# Minibinder designs against a Brevibacillus DUF3885 domain-containing protein

Target, the DUF3885 domain-containing protein from Brevibacillus: MNITKIVEGIWGKKWSPSEDMEQDIECDTALLEHSHFVAERFPQKSFNLDRFPLQIKNQTVFEQVNIFFDMTDDNPTLIQSYLREEEKFKQVFRKLWAYNSVWIETSLPNVNVEMAADALDSESKKIRVKEIYSQLKASGSKSMRIINLHDFELFLELGLREKVSTVFIFEDMKICVWSNFDFTLPLYSDDDKYTELLQRICTTEGIYLRSLTD

Starting binder: MKISRDDLETLANEALWEYNKQAKRAGTYKPSEENKYAIWIKLNKALIKLRKSGKEYDNEKEVIDLLIKELK

Backbone model:
């Protein structure tokens, strides 16, 4: 499967990540490691999905309002607070799921799969992530089409919990979203019509689509 | 262990995760895309050097600790 062709279809231009990378860095992904370069090349079409409408610059305030999965330390109250915020992103992604063929590029074959599985809250999810890990390892691929909602949400959970990096490609609306960190997800949106729709979707769910300018 | 080509991304991802966890616990975690990219670049450069040395390491933890040391 050639994820690069899908990406070029979205941008309407050829894409070569090697032209943007430092030469001595070994990277064989088309998009996963390149959100920064996409933002540099297409600044007017690049955004962040965030719980906050502006970047929080004060470190003390940031520590007070931010929630990290790694810092829940199995405390049920902290876990539930984290999951309430996570659900906001899930609702945005579900609405995108409904209107798109979805492809991903993922670091799953290149992480410690037991550590990834430990972040999941059911045995069926732990089994499923290990199955997908084995499939990607056997094929030598870091990309796949996602054909069911359960796998889609599995990759989203792992990304929001900062265990597996995944870029989601919503082919029909021409949107790319990187599951990064801090509930702040870089996003590319090619078509202003769908950008406006996405802004309404995010606002409905309590998420902001922040422009990278300012 | 000897660092193989197949190990590069796994070790970089584990080191990044551990570095960030340490920073979060210490209250020094800086939330920016530029900082995360710079860290990722530093980790990859350090890993390429460790692999090119041909040295054997005791285990993954030793390599991860060396990578984190390079970030500090």
């Amino acid at each position: 499967m050639n994820i690069t062709k899908i990406v070029e279809g979205i941008w309407g231009k050829k894409w070569s990540p090697s032209e943007d990378m430092e030469q001595d860095i070994e990277c064989d992904t088309a998009l996963l490691e390149h959100s920064h370069f996409v933002a540099e090349r297409f600044p007017q079409k690049s955004f962040n999905l965030d719980r906050f409408p502006l970047q929080i610059k004060n470190q003390t305030v940031f520590e007070q309002v931010n929630i990290f999965f790694d810092m829940t330390d199995d405390n049920p109250t902290l876990i539930q607070s984290y999951l309430r915020e996570e659900e906001k992103f899930k609702q945005v992604f579900r609405k995108l799921w409904a209107y798109n063929s979805v492809w991903i590029e993922t670091s799953l074959p290149n992480v410690n799969v037991e550590m990834a599985a430990d972040a999941l809250d059911s045995e069926s999810k732990k089994i499923r992530v290990k199955e997908i890990y084995s499939q990607l390892k056997a094929s030598g691929s870091k990309s796949m089409r996602i054909i069911n909602l359960h796998d889609f949400e599995l990759f989203l959970e792992l990304g929001l919990r900062e265990k597996v990096s995944t870029v989601f490609i919503f082919e029909d609306m021409k949107i790319c979203v990187w599951s990064n960190f801090d509930f702040t997800l870089p996003l590319y949106s090619d078509d202003d019509k769908y950008t406006e729709l996405l802004q309404r979707i995010c606002t409905t769910e309590g998420i902001y689509l922040r422009s990278l300018t300012d | 262990m000897k660092i193989s080509r197949d190990d590069l991304e796994t070790l970089a991802n584990e080191a990044l995760w551990e570095y960030n966890k340490q920073a979060k616990r210490a209250g020094t975690y800086k939330p920016s895309e530029e900082n995360k990219y710079a860290i990722w670049i530093k980790l990859n450069k350090a890993l390429i050097k460790l692999r090119k040395s041909g040295k054997e390491y005791d285990n993954e933890k030793e390599v991860i600790d060396l990578l984190i040391k390079e970030l500090k």

All structures and binding outcomes here are computational predictions, and none comes from an assay.

Design 1. With the starting binder as the reference, does W17F+E33L+N44Y weaken binding? Result: No, predicted binding looks unaffected, and the reference stays. In the binder's first helix, F17 lacks tryptophan's hydrogen bond to target D70 and lies against target E162, K163 and F181. Loop residue L33 loses contact with the target, while Y44 in the second helix adds a hydrogen bond to the backbone of target E26. The gains may offset the losses.

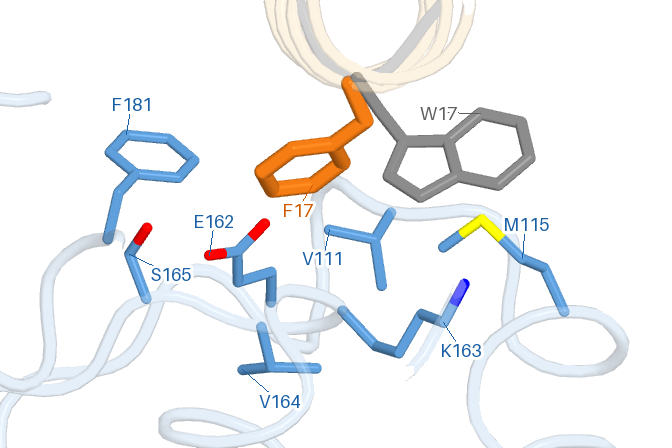
W17F near target M115, E162, K163 and F181, with the old side chain gray, the new one orange and target residues blue. Each close-up shows one of several predicted models, with close polar atoms joined by dashes; the text counts only contacts that most of the models share.

Design 2. What happens to binding in the E9F+N44R variant? Result: It likely goes down, so neither mutation is kept. In the reference, binder E9 forms a salt bridge with target K142, and binder N44 rests against target I25. The variant cannot be placed reliably on the target, so its contacts are unknown. Phenylalanine may suit the charged surroundings of position 9 poorly, but R44 could also be responsible.

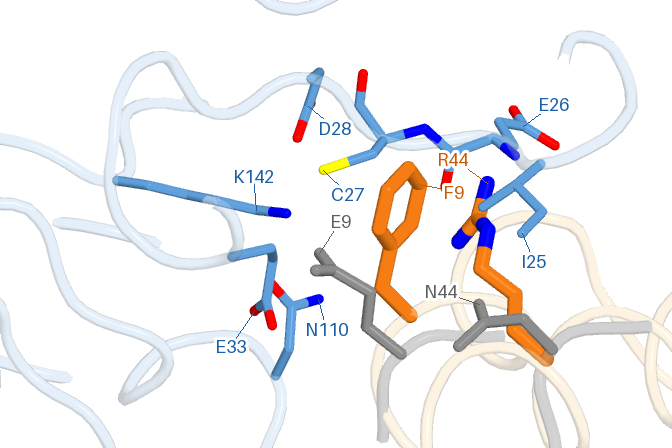
E9F+N44R laid onto the reference pose, with target I25, E26, D28, N110 and K142.

Design 3. If the reference acquires T10N+I41E, which direction does binding move? Result: Probably nowhere, and the reference is unchanged. Like threonine, binder N10 contacts target N110 and V111 and makes a backbone-to-backbone hydrogen bond, which needs no particular side chain. Binder I41 only grazes the target, so E41 has little contact to lose. The pose shifts, with binder L16 and S32 replacing E33 and K36 against target F181.

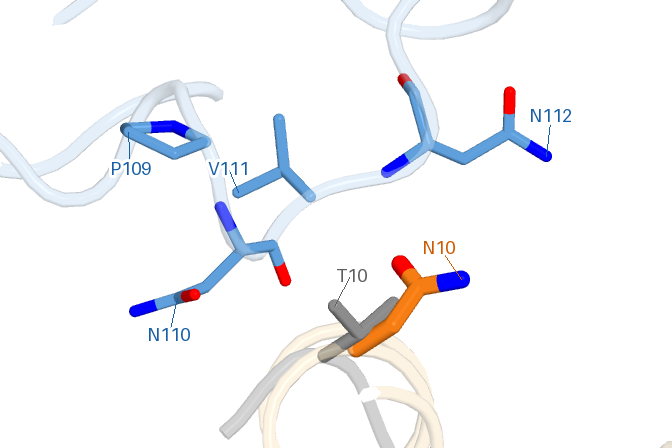
T10N beside target P109, N110, V111 and N112.

Design 4. Relative to the reference, is E33D+W40K+R51M a tighter or a looser binder? Result: Neither; predicted affinity is about the same, and the mutations are dropped. Binder position 33 switches its hydrogen bond from target N180 to N48. In the second helix, K40 trades tryptophan's packing against target I25 and E33 for a salt bridge to that glutamate, which may compensate. Binder position 51 has no lasting contact before or after.

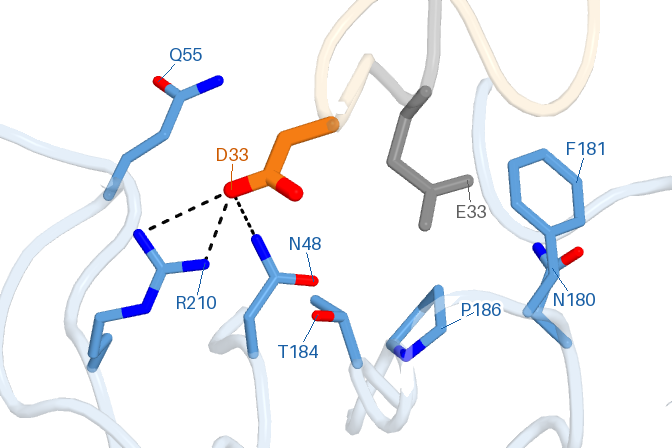
E33D among target N48, Q55, N180, F181 and R210.

Design 5. Does E33L+E34V+K45R weaken binding? Result: No, modelled binding holds level, and the reference stands. Binder L33 again gives up target N180 and F181, and its loop neighbour at 34 engages nothing in either form. Binder R45 keeps the salt bridge to target E22 and adds one to D24, as arginine's broad charged group allows, but the set brings no net gain.

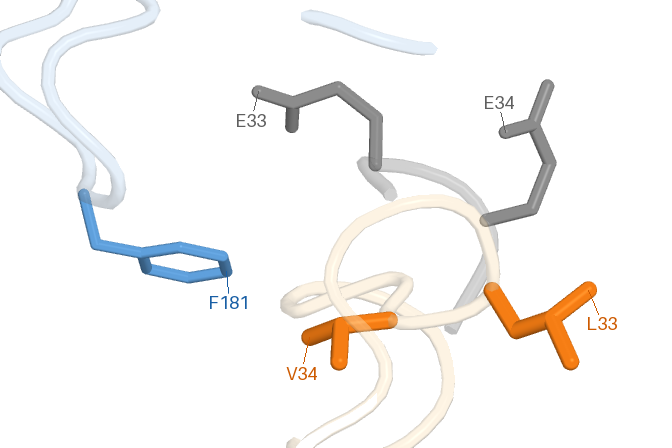
E33L+E34V near target F181, with the old binder laid onto the new pose.

Design 6. What happens to binding with N13S+N44M+R51H? Result: It likely stays put, as does the reference. The shorter binder S13 loses asparagine's hydrogen bond to the backbone of target N110. Binder M44 still meets target I25, and position 51 remains unengaged. A shift in pose brings binder L16 against target F181 and binder I41 against target M21, perhaps making up the loss.

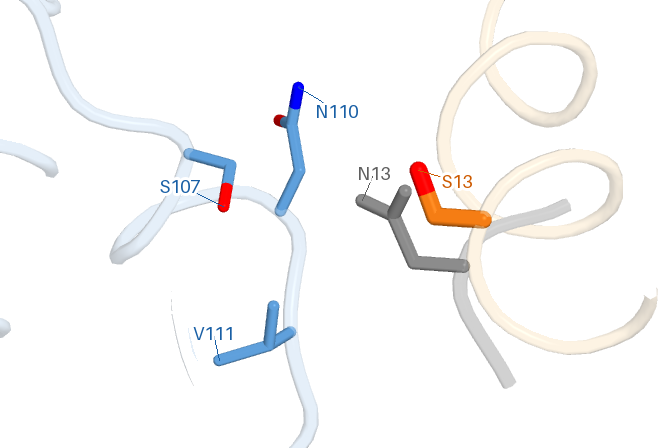
N13S beside target S107, N110 and V111.

Design 7. Suppose the reference acquires T10K+W17Y+K24R: which way does binding move? Result: Upward, most likely, and this design becomes the reference. In the first helix, R24 retains lysine's contacts with target F68, M71 and E162 and adds a salt bridge to target D182. Binder Y17 exchanges a hydrogen bond to target D70 for bonds to S165, while binder K10 loses threonine's bonds to target N110. An arginine spanning two carboxylates is a plausible source of the gain, though the three mutations are not separated.

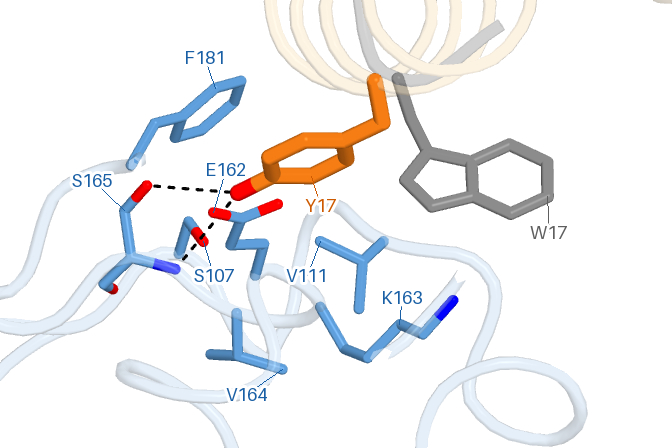
W17Y among target E162, K163, S165 and F181.

Design 8. Is R5I+E14M+Y37L a tighter or a looser binder than the reference? Result: Looser, by prediction, so it is set aside. Binder positions 5 and 14 make only glancing contacts in the reference, and I5 makes none that persists. In the second helix, Y37 lies against target H36 and F37, whereas L37 reaches only H36. Leucine may cover this aromatic pair less well, although the two charge changes could also matter.

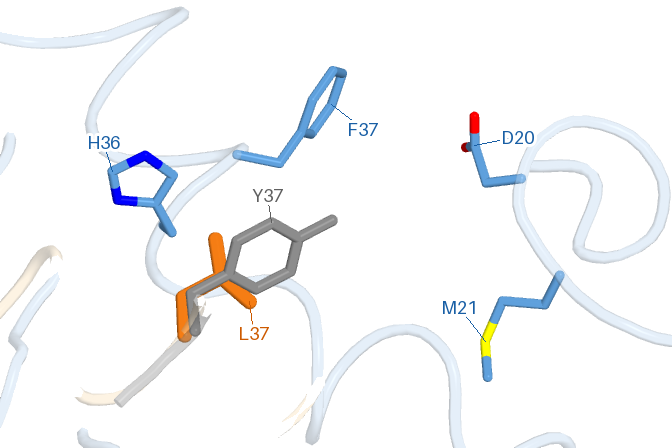
Y37L near target M21, H36 and F37.

Design 9. Does E9D+K10T+Y17W weaken binding? Result: No, it is predicted to strengthen it, giving a new reference. Positions 10 and 17 regain their starting residues, with T10 against target V111 and N112, and W17 against target M115 and K163. Binder D9 still touches target N110 but loses the hydrogen bond to it and the salt bridge to target K142. It also no longer sits near target D28, so reduced repulsion may contribute. The changes carried forward from the start are E9D+K24R.

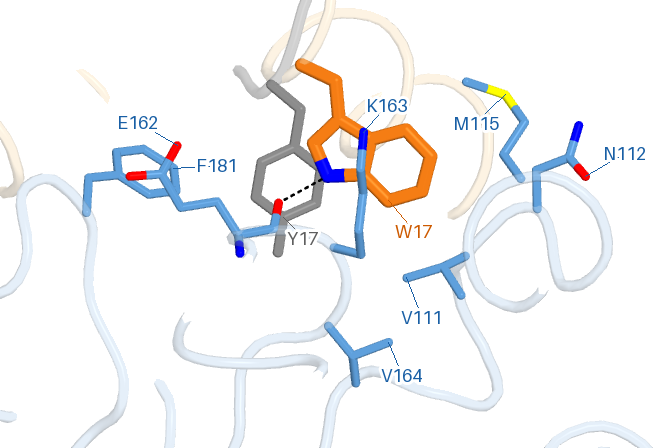
Y17W among target V111, M115, K163 and F181.

Design 10. What happens to binding in the E14Q+L16M+E33D variant? Result: It likely goes down, and the reference is retained. Binder E33 now forms a salt bridge with target R210 and touches target Q55; the shorter D33 keeps only the hydrogen bond to target N48. This may explain why E33D is tolerated in design 4, where there is no such bridge to lose. Binder M16 still meets target F181, but binder Q14 eases away from target M115 and binder S32 loses target N180 and F181, so the cause may be shared.

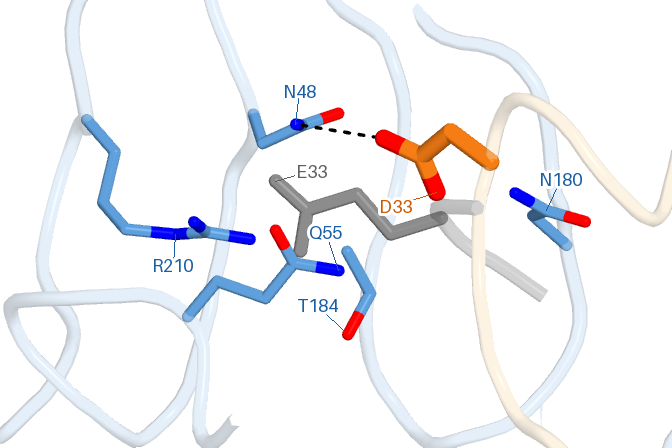
E33D with target N48, Q55, N180, T184 and R210.

Design 11. If the reference takes on W40L+N44G, where does binding go? Result: Steeply downward, most likely, and both mutations are discarded. Binder W40 covers target I25, C27 and E33 and hydrogen-bonds to that glutamate, while binder N44 touches target I25 and bonds to the backbone of target E26. Neither replacement holds any contact, and the binder adopts a different pose. The smaller residues probably remove an anchor, and glycine may also destabilize the second helix.

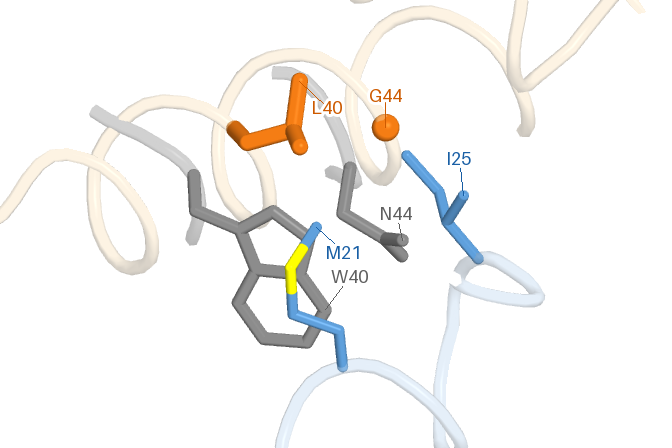
W40L+N44G near target M21 and I25, with the old binder laid onto the new pose.

Design 12. Relative to the reference, does L16F+R51G bind more tightly or more loosely? Result: Far more loosely, as modelled, so the reference stays. Binder F16 meets target F181 just as leucine does, but G51 forfeits a salt bridge to target E26. That bridge is absent from the reference for designs 4 and 6, which tolerate replacing R51. Its loss, glycine's flexibility in a helix or the bulk of F16 could each contribute, and the binder's loop also loses hydrogen bonds to target N48 and N180.

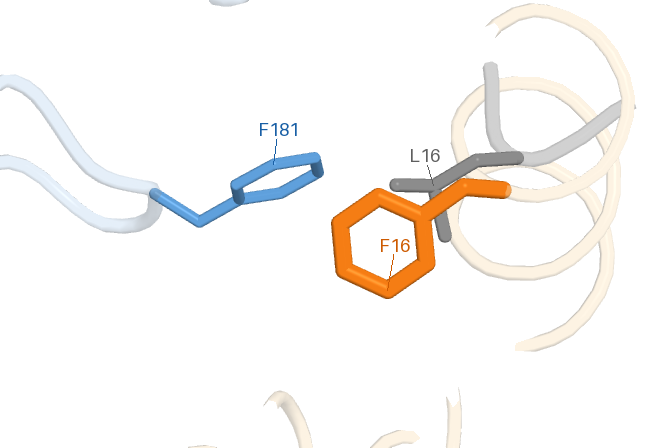
L16F beside target F181.

Design 13. Does T10I+E33F+W40K weaken binding? Result: Yes, the predicted loss is large, and nothing is carried forward. Binder F33 cannot reproduce glutamate's polar links to target N48 and R210, and neighbouring S32 loses contacts too. Binder K40 pairs with target E33 but gives up tryptophan's packing, while binder I10 moves from target V111 and N112 to N110. Since design 4 tolerates W40K, suspicion falls partly on the loop, although that comparison uses a different reference.

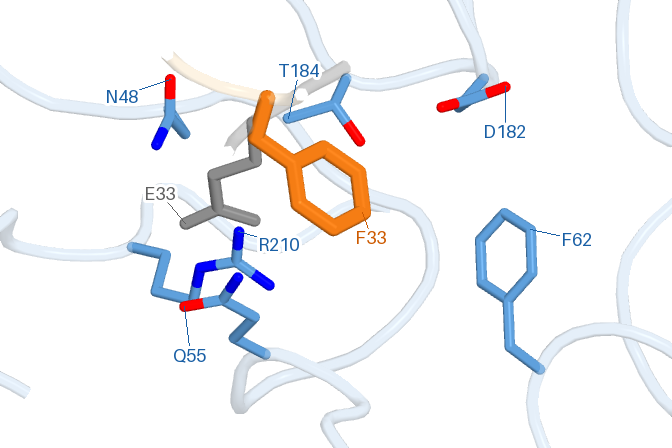
E33F among target N48, Q55, T184 and R210.

Design 14. What happens to binding with L47K+K52M? Result: It likely goes up, and this design becomes the reference. Both positions lie in the binder's second helix, and neither holds a contact with the target before or after. Elsewhere, binder D6 gains a hydrogen bond to target N110, and binder Y29 leaves target F68. These contacts do not explain the improvement.

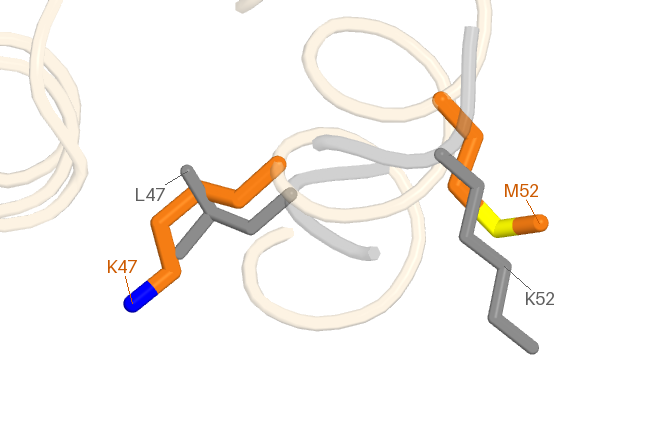
L47K+K52M, with no target residue close enough to be drawn.

Design 15. Should the reference acquire D9L+K36R+K45L, which direction does binding move? Result: Sharply downward, most likely, so the reference stands. Binder L9 leaves target N110, and binder L45 leaves target I25. Binder position 36 swaps target N180 for H36 and a salt bridge with target E40. The pose shifts, and the first helix loses links to target K137, V111 and N110. The new bridge and other added contacts apparently fail to repay these losses, though no single mutation can be blamed.

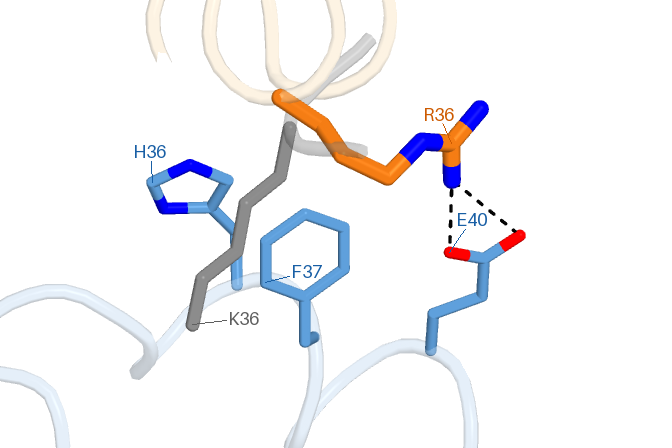
K36R near target H36, F37 and E40, with the old binder laid onto the new pose.

The best design overall is design 14, which differs from the start by E9D+K24R+L47K+K52M and is predicted to bind far better.

Final binder: MKISRDDLDTLANEALWEYNKQARRAGTYKPSEENKYAIWIKLNKAKIKLRMSGKEYDNEKEVIDLLIKELK

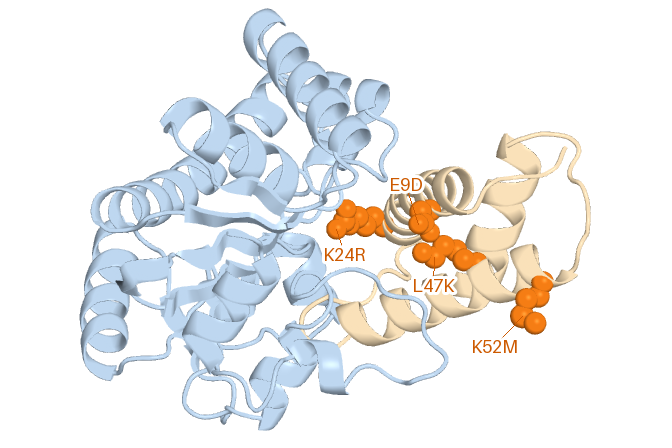
The whole final complex, with the target pale blue, the binder pale orange and side chains that differ from the start as orange spheres.

What does this target want from a binder? Along the first helix, the predictions favor small polar residues (D6, D9, T10 and N13) around target N110, with L16 against target F181 and W17 against target M115 and K163. They also favor arginine at 24, which finally pairs with target D70, E162 and D182. In the binder's loop, Y29 and S32 supply hydrogen bonds around target D182, and a full-length glutamate at 33 reaches target R210. On the second helix, the favored residues are aromatic Y37 against target H36 and F37, bulky W40 and polar N44 around target I25, and positive R51 by target E26. The binder's K47 and M52 are favored as a pair, for reasons that remain unclear.

The predictions disfavor designs that put a hydrophobic residue at binder position 9, leucine at 37 or 40, or glycine in the second helix, and those that replace binder E33 or R51 once their salt bridges have formed. Each warning rests on mutations made in combination, and a position that tolerates change in one reference may matter in another.